Scientist: The target is the cysteine-rich VLP from Lachnobacterium bovis: METKEETRYCRQCLLMDQAREGREKLDKYLSIIKKQDKTDEREYLRRLDLCRKCEKLVDATCSSCGCYVEFRAAVKHGKCPNNIW

The starting binder is a nanobody, numbered sequentially along its chain: QVQLVETGGGLVQTGGSLRLSCKASGRTSSIVAVGWFRQAPGKERDFVAKIIVALGTETYADSVKGRFTISRDNASNMVYLLMNNLKPEDTAVYYCAALELDPSGTYLEEDFNYWGQGTQVTVSS

In silico complex, binder last:
Amino acid sequence: METKEETRYCRQCLLMDQAREGREKLDKYLSIIKKQDKTDEREYLRRLDLCRKCEKLVDATCSSCGCYVEFRAAVKHGKCPNNIW
Amino acid sequence: QVQLVETGGGLVQTGGSLRLSCKASGRTSSIVAVGWFRQAPGKERDFVAKIIVALGTETYADSVKGRFTISRDNASNMVYLLMNNLKPEDTAVYYCAALELDPSGTYLEEDFNYWGQGTQVTVSS
């Protein structure tokens, strides 16, 4: 439930091209995730490693949902829409 | 492309404090983690501290826990290393490094992609 709502929000923020503007929007979305709902570092990096090898990765976003992979991967109970993790 | 510039190094007495700063510029939107490393003369580069940007989690080498604090200012893309209770063995060149989301390499061992030129910290007895 939580993941689907956050995925929808991510699509709007991912029209950002560049640098500081994109990072500011990503940081804003990351701040929405409560600390207890963020995954641990080892799992986060494991998810990112799988995403960076995935053919659907485009400019730090997943083409399946349009969301920053860092945002989706940071949600503890999140799921990859392509079932990679 | 990301560029990193360290500032804040210098000479300080044992027990003193310094705060190092790292400014990231360029395409910073893909930075996953920022870390501090150090290298003393004749030694290999050692991990000091890192922060995972998305998670806010901080990791420290055992030798600096309780004395050093890493922090990040989202608005300015600045990362800091506050070093308290400095000891002569903390003498080294300190490097800021960034891990970028990159389609190559392996992330499970946190291979940092970008490195600054370093800033000297000297702790005198």
């Amino acid at each position: 439930m939580e993941t689907k709502e956050e995925t929808r929000y991510c699509r709007q923020c991912l029209l950002m091209d560049q640098a500081r503007e994109g990072r500011e929007k990503l940081d804003k979305y990351l701040s929405i995730i409560k600390k207890q709902d963020k995954t641990d570092e080892r799992e986060y990096l494991r998810r990112l490693d799988l995403c960076r090898k995935c053919e659907k990765l485009v400019d730090a976003t997943c083409s399946s949902c349009g969301c920053y992979v860092e945002f989706r991967a940071a949600v503890k109970h999140g799921k990859c829409p392509n079932n990679i993790w | 492309q990301v560029q990193l510039v360290e500032t804040g190094g210098g000479l300080v007495q044992t027990g003193g404090s310094l705060r190092l700063s790292c400014k990231a510029s360029g395409r910073t939107s893909s930075i996953v983690a920022v870390g501090w490393f150090r290298q003393a003369p004749g030694k290999e580069r050692d991990f000091v501290a890192k922060i995972i940007v998305a998670l806010g989690t901080e990791t420290y080498a055992d030798s600096v826990k309780g004395r050093f604090t890493i922090s990040r200012d989202n608005a300015s893309n600045m990362v800091y290393l506050l070093m308290n209770n400095l000891k002569p063995e903390d003498t080294a060149v300190y490097y800021c490094a960034a891990l970028e989301l990159d389609p190559s390499g392996t992330y499970l061992e946190e291979d940092f992609n970008y490195w600054g030129q370093g800033t000297q910290v000297t702790v005198s007895s």

Colleague: All the structures and changes in binding we discuss are predicted, not measured.

Scientist: The first step is G105E, in the binder's CDR3. Would you keep it or drop it?

Colleague: Drop it; predicted binding suffers. G105 makes a backbone hydrogen bond to the target's R52, and the variant has no reliably modelled pose. Glutamate might seem a natural partner for arginine, but the loop may need glycine's small size or flexibility.

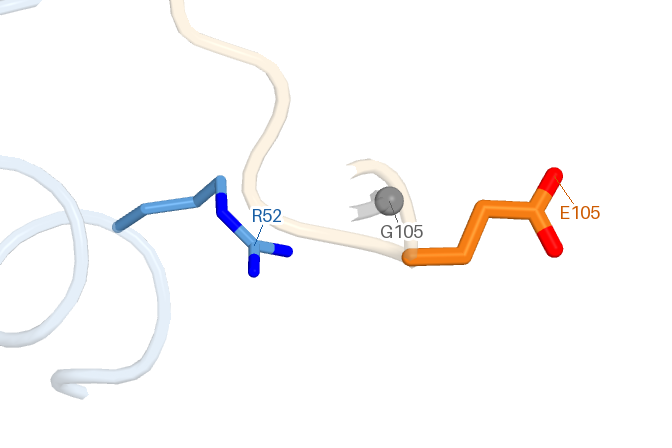
G105E beside the target's R52, with the old side chain gray, the new one orange and target residues blue. Throughout, dashed lines are the polar contacts of just the one model drawn; the discussion ignores those that don't recur across predictions.

Scientist: Weaker or stronger: the binder with A54P, in CDR2?

Colleague: Weaker, by prediction, so the starting design stays. A54 rests against the target's L30 and Y44 and makes a backbone hydrogen bond to its K38. With proline, the binder's placement becomes uncertain. Proline restricts the backbone and lacks an amide hydrogen, either of which could disturb this loop.

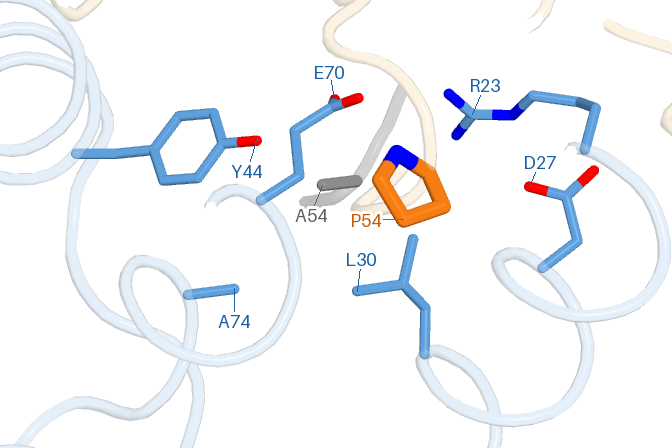
A54P laid onto the earlier design's pose, near the target's L30, Y44 and A74.

Scientist: True or false: with P103T, in CDR3, the binder holds less tightly than the best design so far.

Colleague: False; it is predicted to bind more tightly, and P103T is carried forward. Proline makes a backbone hydrogen bond to the target's R52, whereas threonine only grazes the target's L57. The benefit may arise elsewhere: the binder's T57 gains a hydrogen bond to target E41, its L101 meets target V69, and its E110 no longer sits near the like-charged E41. The binder's D102 does lose its backbone bond to R52.

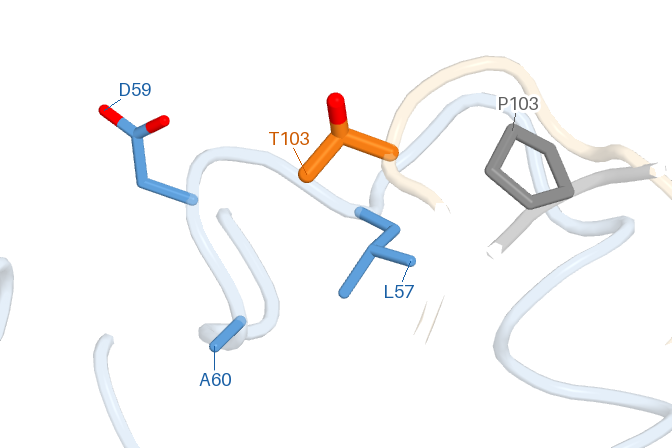
P103T, with the old binder laid onto the new pose, near the target's L57, D59 and A60.

Scientist: Imagine adding only V32L/L55T, in CDR1 and CDR2. How would affinity compare?

Colleague: Predicted affinity is far lower, so both are dropped. V32 touches the target's L48, while L55 lies against its K38, E41, Y44 and A74. The variant has no dependable pose. Shorter, more polar threonine may give up that packing, but this step cannot separate the two edits.

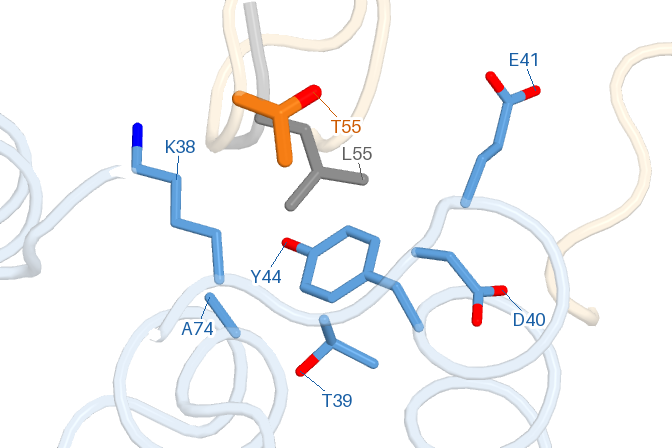
L55T laid onto the earlier design's pose, among the target's K38, E41, Y44 and A74.

Scientist: Is L101G/G105Q, both in CDR3, likely to make the binder stickier?

Colleague: No, it is expected to be far less sticky. L101 nestles against the target's R52, A60 and V69, while G105 now just brushes R52. No trustworthy pose emerges for the pair. Removing leucine's hydrophobic bulk could be costly, as could replacing the flexible glycine.

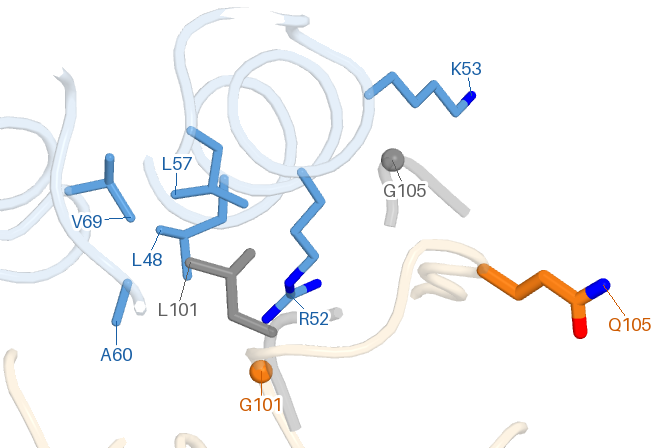
L101G/G105Q near the target's L48, R52, A60 and V69.

Scientist: Would you keep or drop L108I, further along CDR3?

Colleague: Either way; predicted binding hardly shifts, and leucine stays. L108 contacts the target's R52, whereas isoleucine contacts its R46. The binder's N74 also leaves target D27, and its E110 returns close to target E41. These changes apparently add up to little.

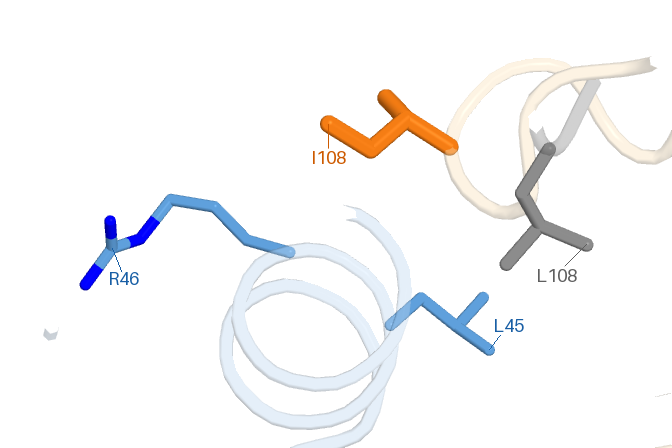
L108I, with the old binder laid onto the new pose, beside the target's L45 and R46.

Scientist: Weaker or stronger with V32I/A54G?

Colleague: Neither, in the predictions, so the pair is set aside. Isoleucine retains valine's contact with the target's L48 and reaches its E70. Glycine only skims the target's L30, K38 and Y44, where alanine has packing and a backbone hydrogen bond. A gain and a loss may be cancelling.

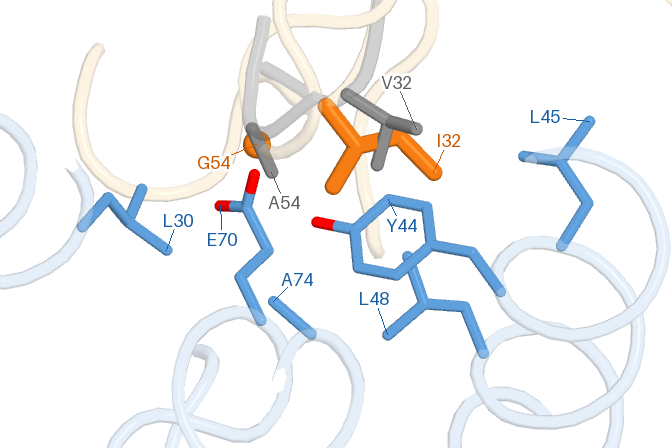
V32I/A54G with the target's L30, Y44, L48 and E70.

Scientist: True or false: S29L, in CDR1, loosens binding.

Colleague: False; predicted binding is far tighter, making this the best design so far. Serine touches the target's G22 and makes a backbone hydrogen bond to its R23. Leucine preserves both and adds the target's A19, L26, A60 and Y68. It seems to fill a largely hydrophobic patch that serine is too small and polar to use.

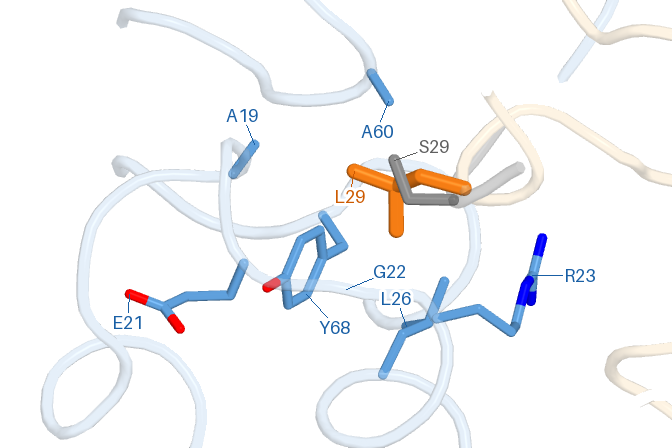
S29L among the target's A19, G22, R23, L26, A60 and Y68.

Scientist: Imagine a version that differs from that design only by V32I. How would its affinity compare?

Colleague: Computed affinity is higher, and V32I is kept. Again the side chain holds the target's L48 and adds its E70, so one extra carbon probably improves the fit. This suggests that A54G offsets the benefit in the earlier pair, although that variant also lacks S29L.

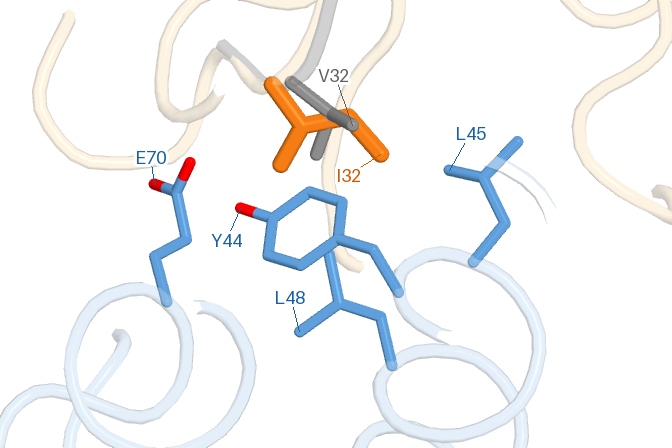
V32I beside the target's Y44, L45, L48 and E70.

Scientist: Is D102N, in CDR3, likely to make the binder stickier?

Colleague: No, predicted binding is about unchanged, so aspartate remains. It makes only glancing contact with the target's R52, and asparagine is similarly peripheral to the target's R52, L57 and D59. The negative charge here seems to contribute little.

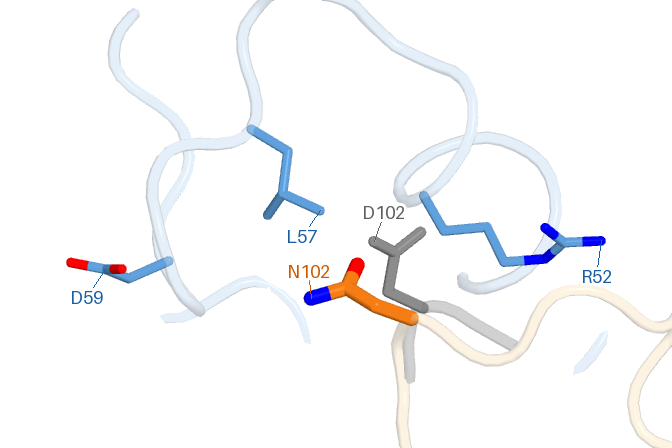
D102N near the target's R52, L57 and D59.

Scientist: Back in CDR1, would you keep or drop I32H?

Colleague: Drop it; modelled binding suffers. Isoleucine sits against the target's L48 and E70. Histidine retains L48, adds the target's Y44 and hydrogen-bonds to E70. Other contacts shift too: the binder's L101 gains a backbone bond to target R52 as G105 loses one, and its Y107 leaves L48. The new bonds may not repay the cost of accommodating a polar ring.

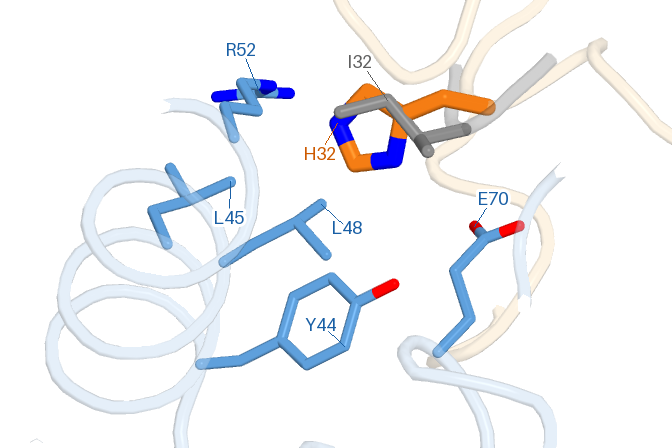
I32H with the target's Y44, L48, R52 and E70.

Scientist: Weaker or stronger: the binder with L55R, in CDR2?

Colleague: Far weaker, by prediction. Leucine lies along the target's K38, E41 and Y44, and the arginine variant cannot be placed with confidence. Although E41 offers an opposite charge, K38 offers a like one, and the site probably suits a compact hydrophobic group.

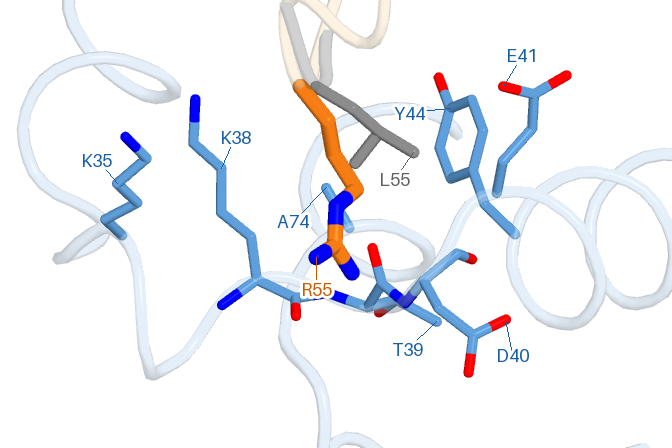
L55R laid onto the earlier design's pose, near the target's K38, E41 and Y44.

Scientist: True or false: the variant with I52D, also in CDR2, binds less tightly than the best design so far.

Colleague: True, it is predicted to bind far less tightly. The binder's I52 presses against the target's E41 and Y44, and with aspartate there is no convincing pose. It would plausibly sacrifice nonpolar packing while putting a negative charge beside E41.

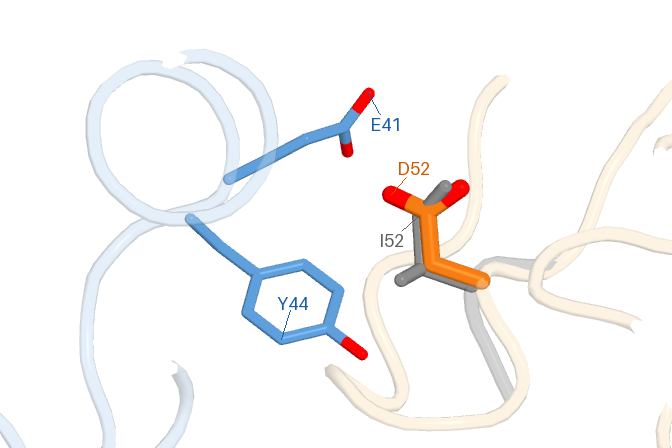
I52D laid onto the earlier design's pose, beside the target's E41 and Y44.

Scientist: Imagine the opposite charge there, with I52R. How would affinity compare?

Colleague: Expected affinity is again far below that of the best design so far. Isoleucine's fit against the target's E41 and Y44 gives way to an uncertain pose. Since both charges fare badly, repulsion alone is an unlikely explanation; isoleucine's shape and hydrophobicity probably matter more.

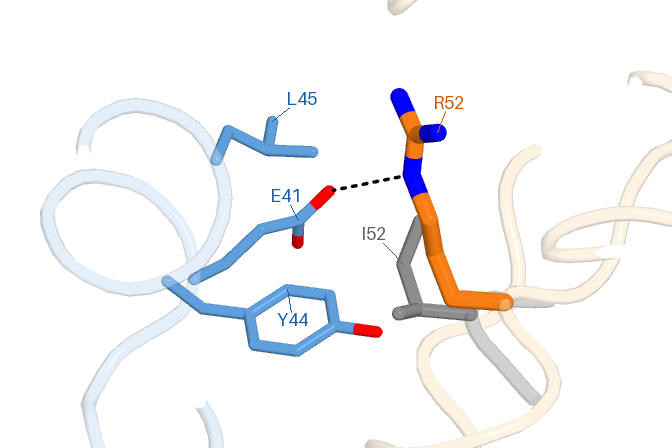
I52R beside the target's E41, Y44 and L45.

Scientist: Is G26V, in CDR1, likely to make the binder stickier?

Colleague: No, the prediction is less sticky, so glycine stays. Neither residue touches the target consistently, and the one added contact, between the binder's L29 and target R23, doesn't explain the loss. Glycine may allow a loop shape that valine resists.

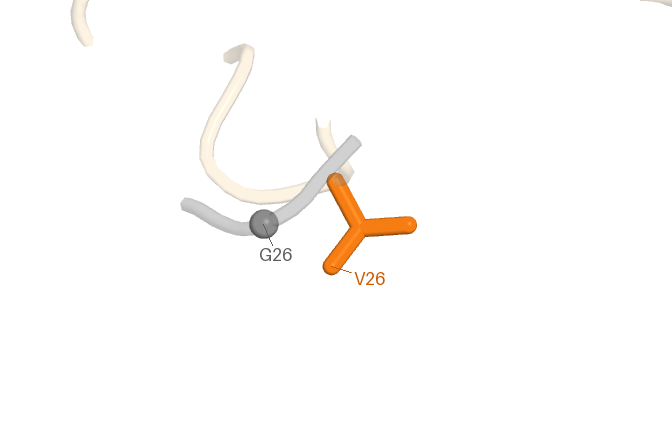
G26V, with no target residue close enough to be drawn.

Scientist: Would you keep or drop L55Y, in CDR2?

Colleague: Drop it; predicted binding suffers badly. Tyrosine keeps leucine's contacts with the target's K38, E41 and Y44 and adds its T39, including a hydrogen bond to that residue's backbone. But despite some gains elsewhere, the binder's K50 loses its salt bridge to E41, and its I52 comes away from E41 and Y44. The larger ring seems to gain contacts at its neighbours' expense.

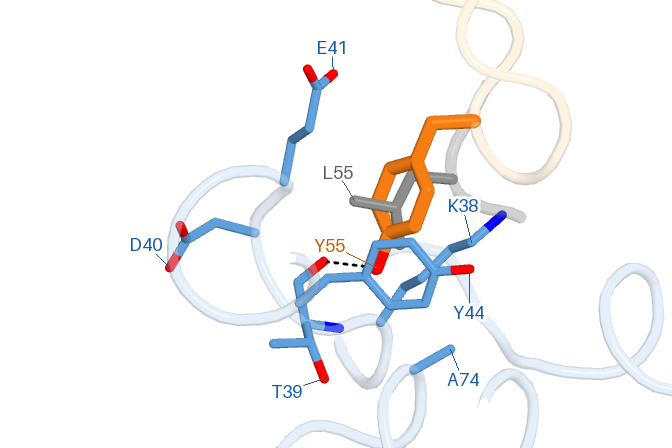
L55Y among the target's K38, T39, E41 and Y44.

Scientist: Weaker or stronger with L101R, in CDR3?

Colleague: Much weaker, as modelled. Leucine is now surrounded by the target's L48, L57, A60 and V69, all nonpolar. Arginine yields no reliable pose, probably because this patch has little to offer a buried charge.

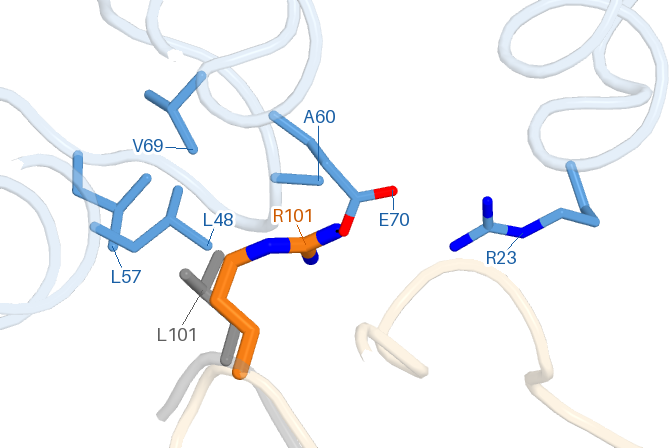
L101R among the target's L48, L57, A60 and V69.

Scientist: True or false: L29S, restoring the original CDR1 residue, loosens binding.

Colleague: True, and the predicted loss is large, so leucine stays. Serine retains only the target's G22, giving up its L26, A60 and Y68 and the backbone hydrogen bond to its R23. The reversal supports the idea that this patch rewards hydrophobic bulk.

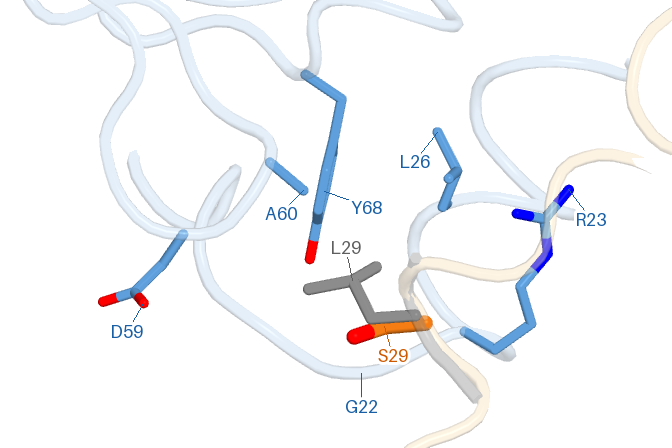
L29S near the target's G22, R23, L26, A60 and Y68.

Scientist: Imagine adding S30G/V53I, in CDR1 and CDR2. How would affinity compare with the best design so far?

Colleague: Predicted affinity is higher, and both are kept. S30 brushes the target's A60, while glycine has no steady contact. At binder position 53, valine and isoleucine alike only graze the target's R23 and D27. Those contacts explain little, but the binder's R27 gains a salt bridge to target D59, perhaps through a shift in CDR1. Neither edit can be credited alone.

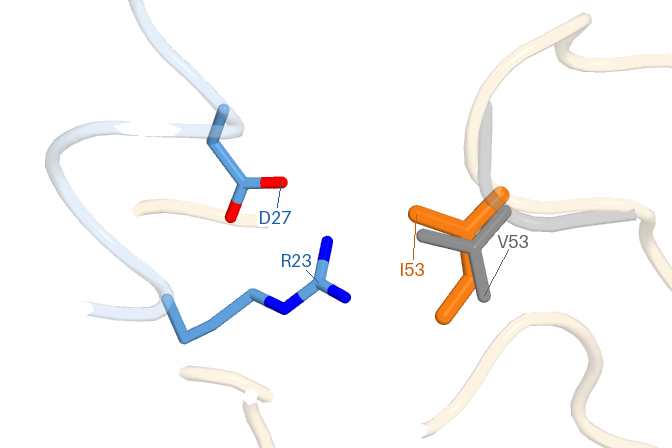
V53I beside the target's R23 and D27.

Scientist: Which design comes out best overall?

Colleague: That one, carrying S29L/S30G/V32I/V53I/P103T. Its interface is confidently modelled, and it is predicted to bind far better than the start. Its sequence is: QVQLVETGGGLVQTGGSLRLSCKASGRTLGIIAVGWFRQAPGKERDFVAKIIIALGTETYADSVKGRFTISRDNASNMVYLLMNNLKPEDTAVYYCAALELDTSGTYLEEDFNYWGQGTQVTVSS

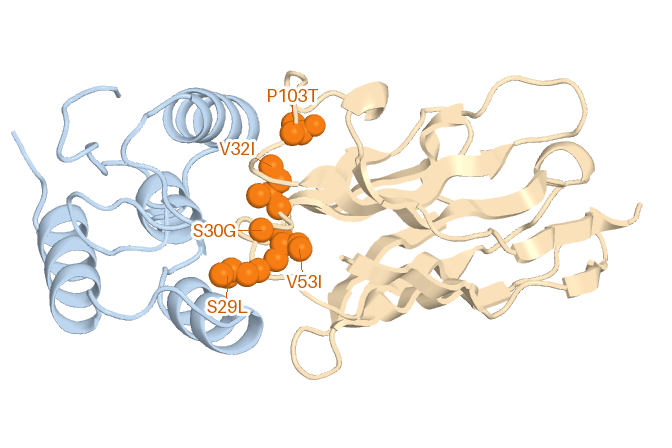
The whole final complex, with the target pale blue, the binder pale orange and the side chains that differ from the start as orange spheres.

Scientist: So what does this target want from a binder?

Colleague: The predictions favor well-fitted aliphatic side chains. In CDR1, L29 covers the target's G22, L26, A60 and Y68, and I32 meets its L48 and E70. In CDR2, I52 and L55 lie against the target's E41 and Y44, with small A54 alongside. In CDR3, L101 occupies the target's patch of L48, L57, A60 and V69, and threonine is preferred to proline at 103.

Polar contacts surround that packing in the final model. The binder's K50 and T57 engage target E41, its R27 pairs with target D59, and its R72 with target D27. Backbone hydrogen bonds link CDR1 to target R23 and CDR3 to target R52.

The predictions also favor leaving glycine at binder positions 26 and 105, and avoiding proline at 54, histidine at 32, tyrosine at 55 and serine at 29. They weigh heavily against the charged replacements tried at 52, 55 and 101, even where an opposite charge lies nearby on the target.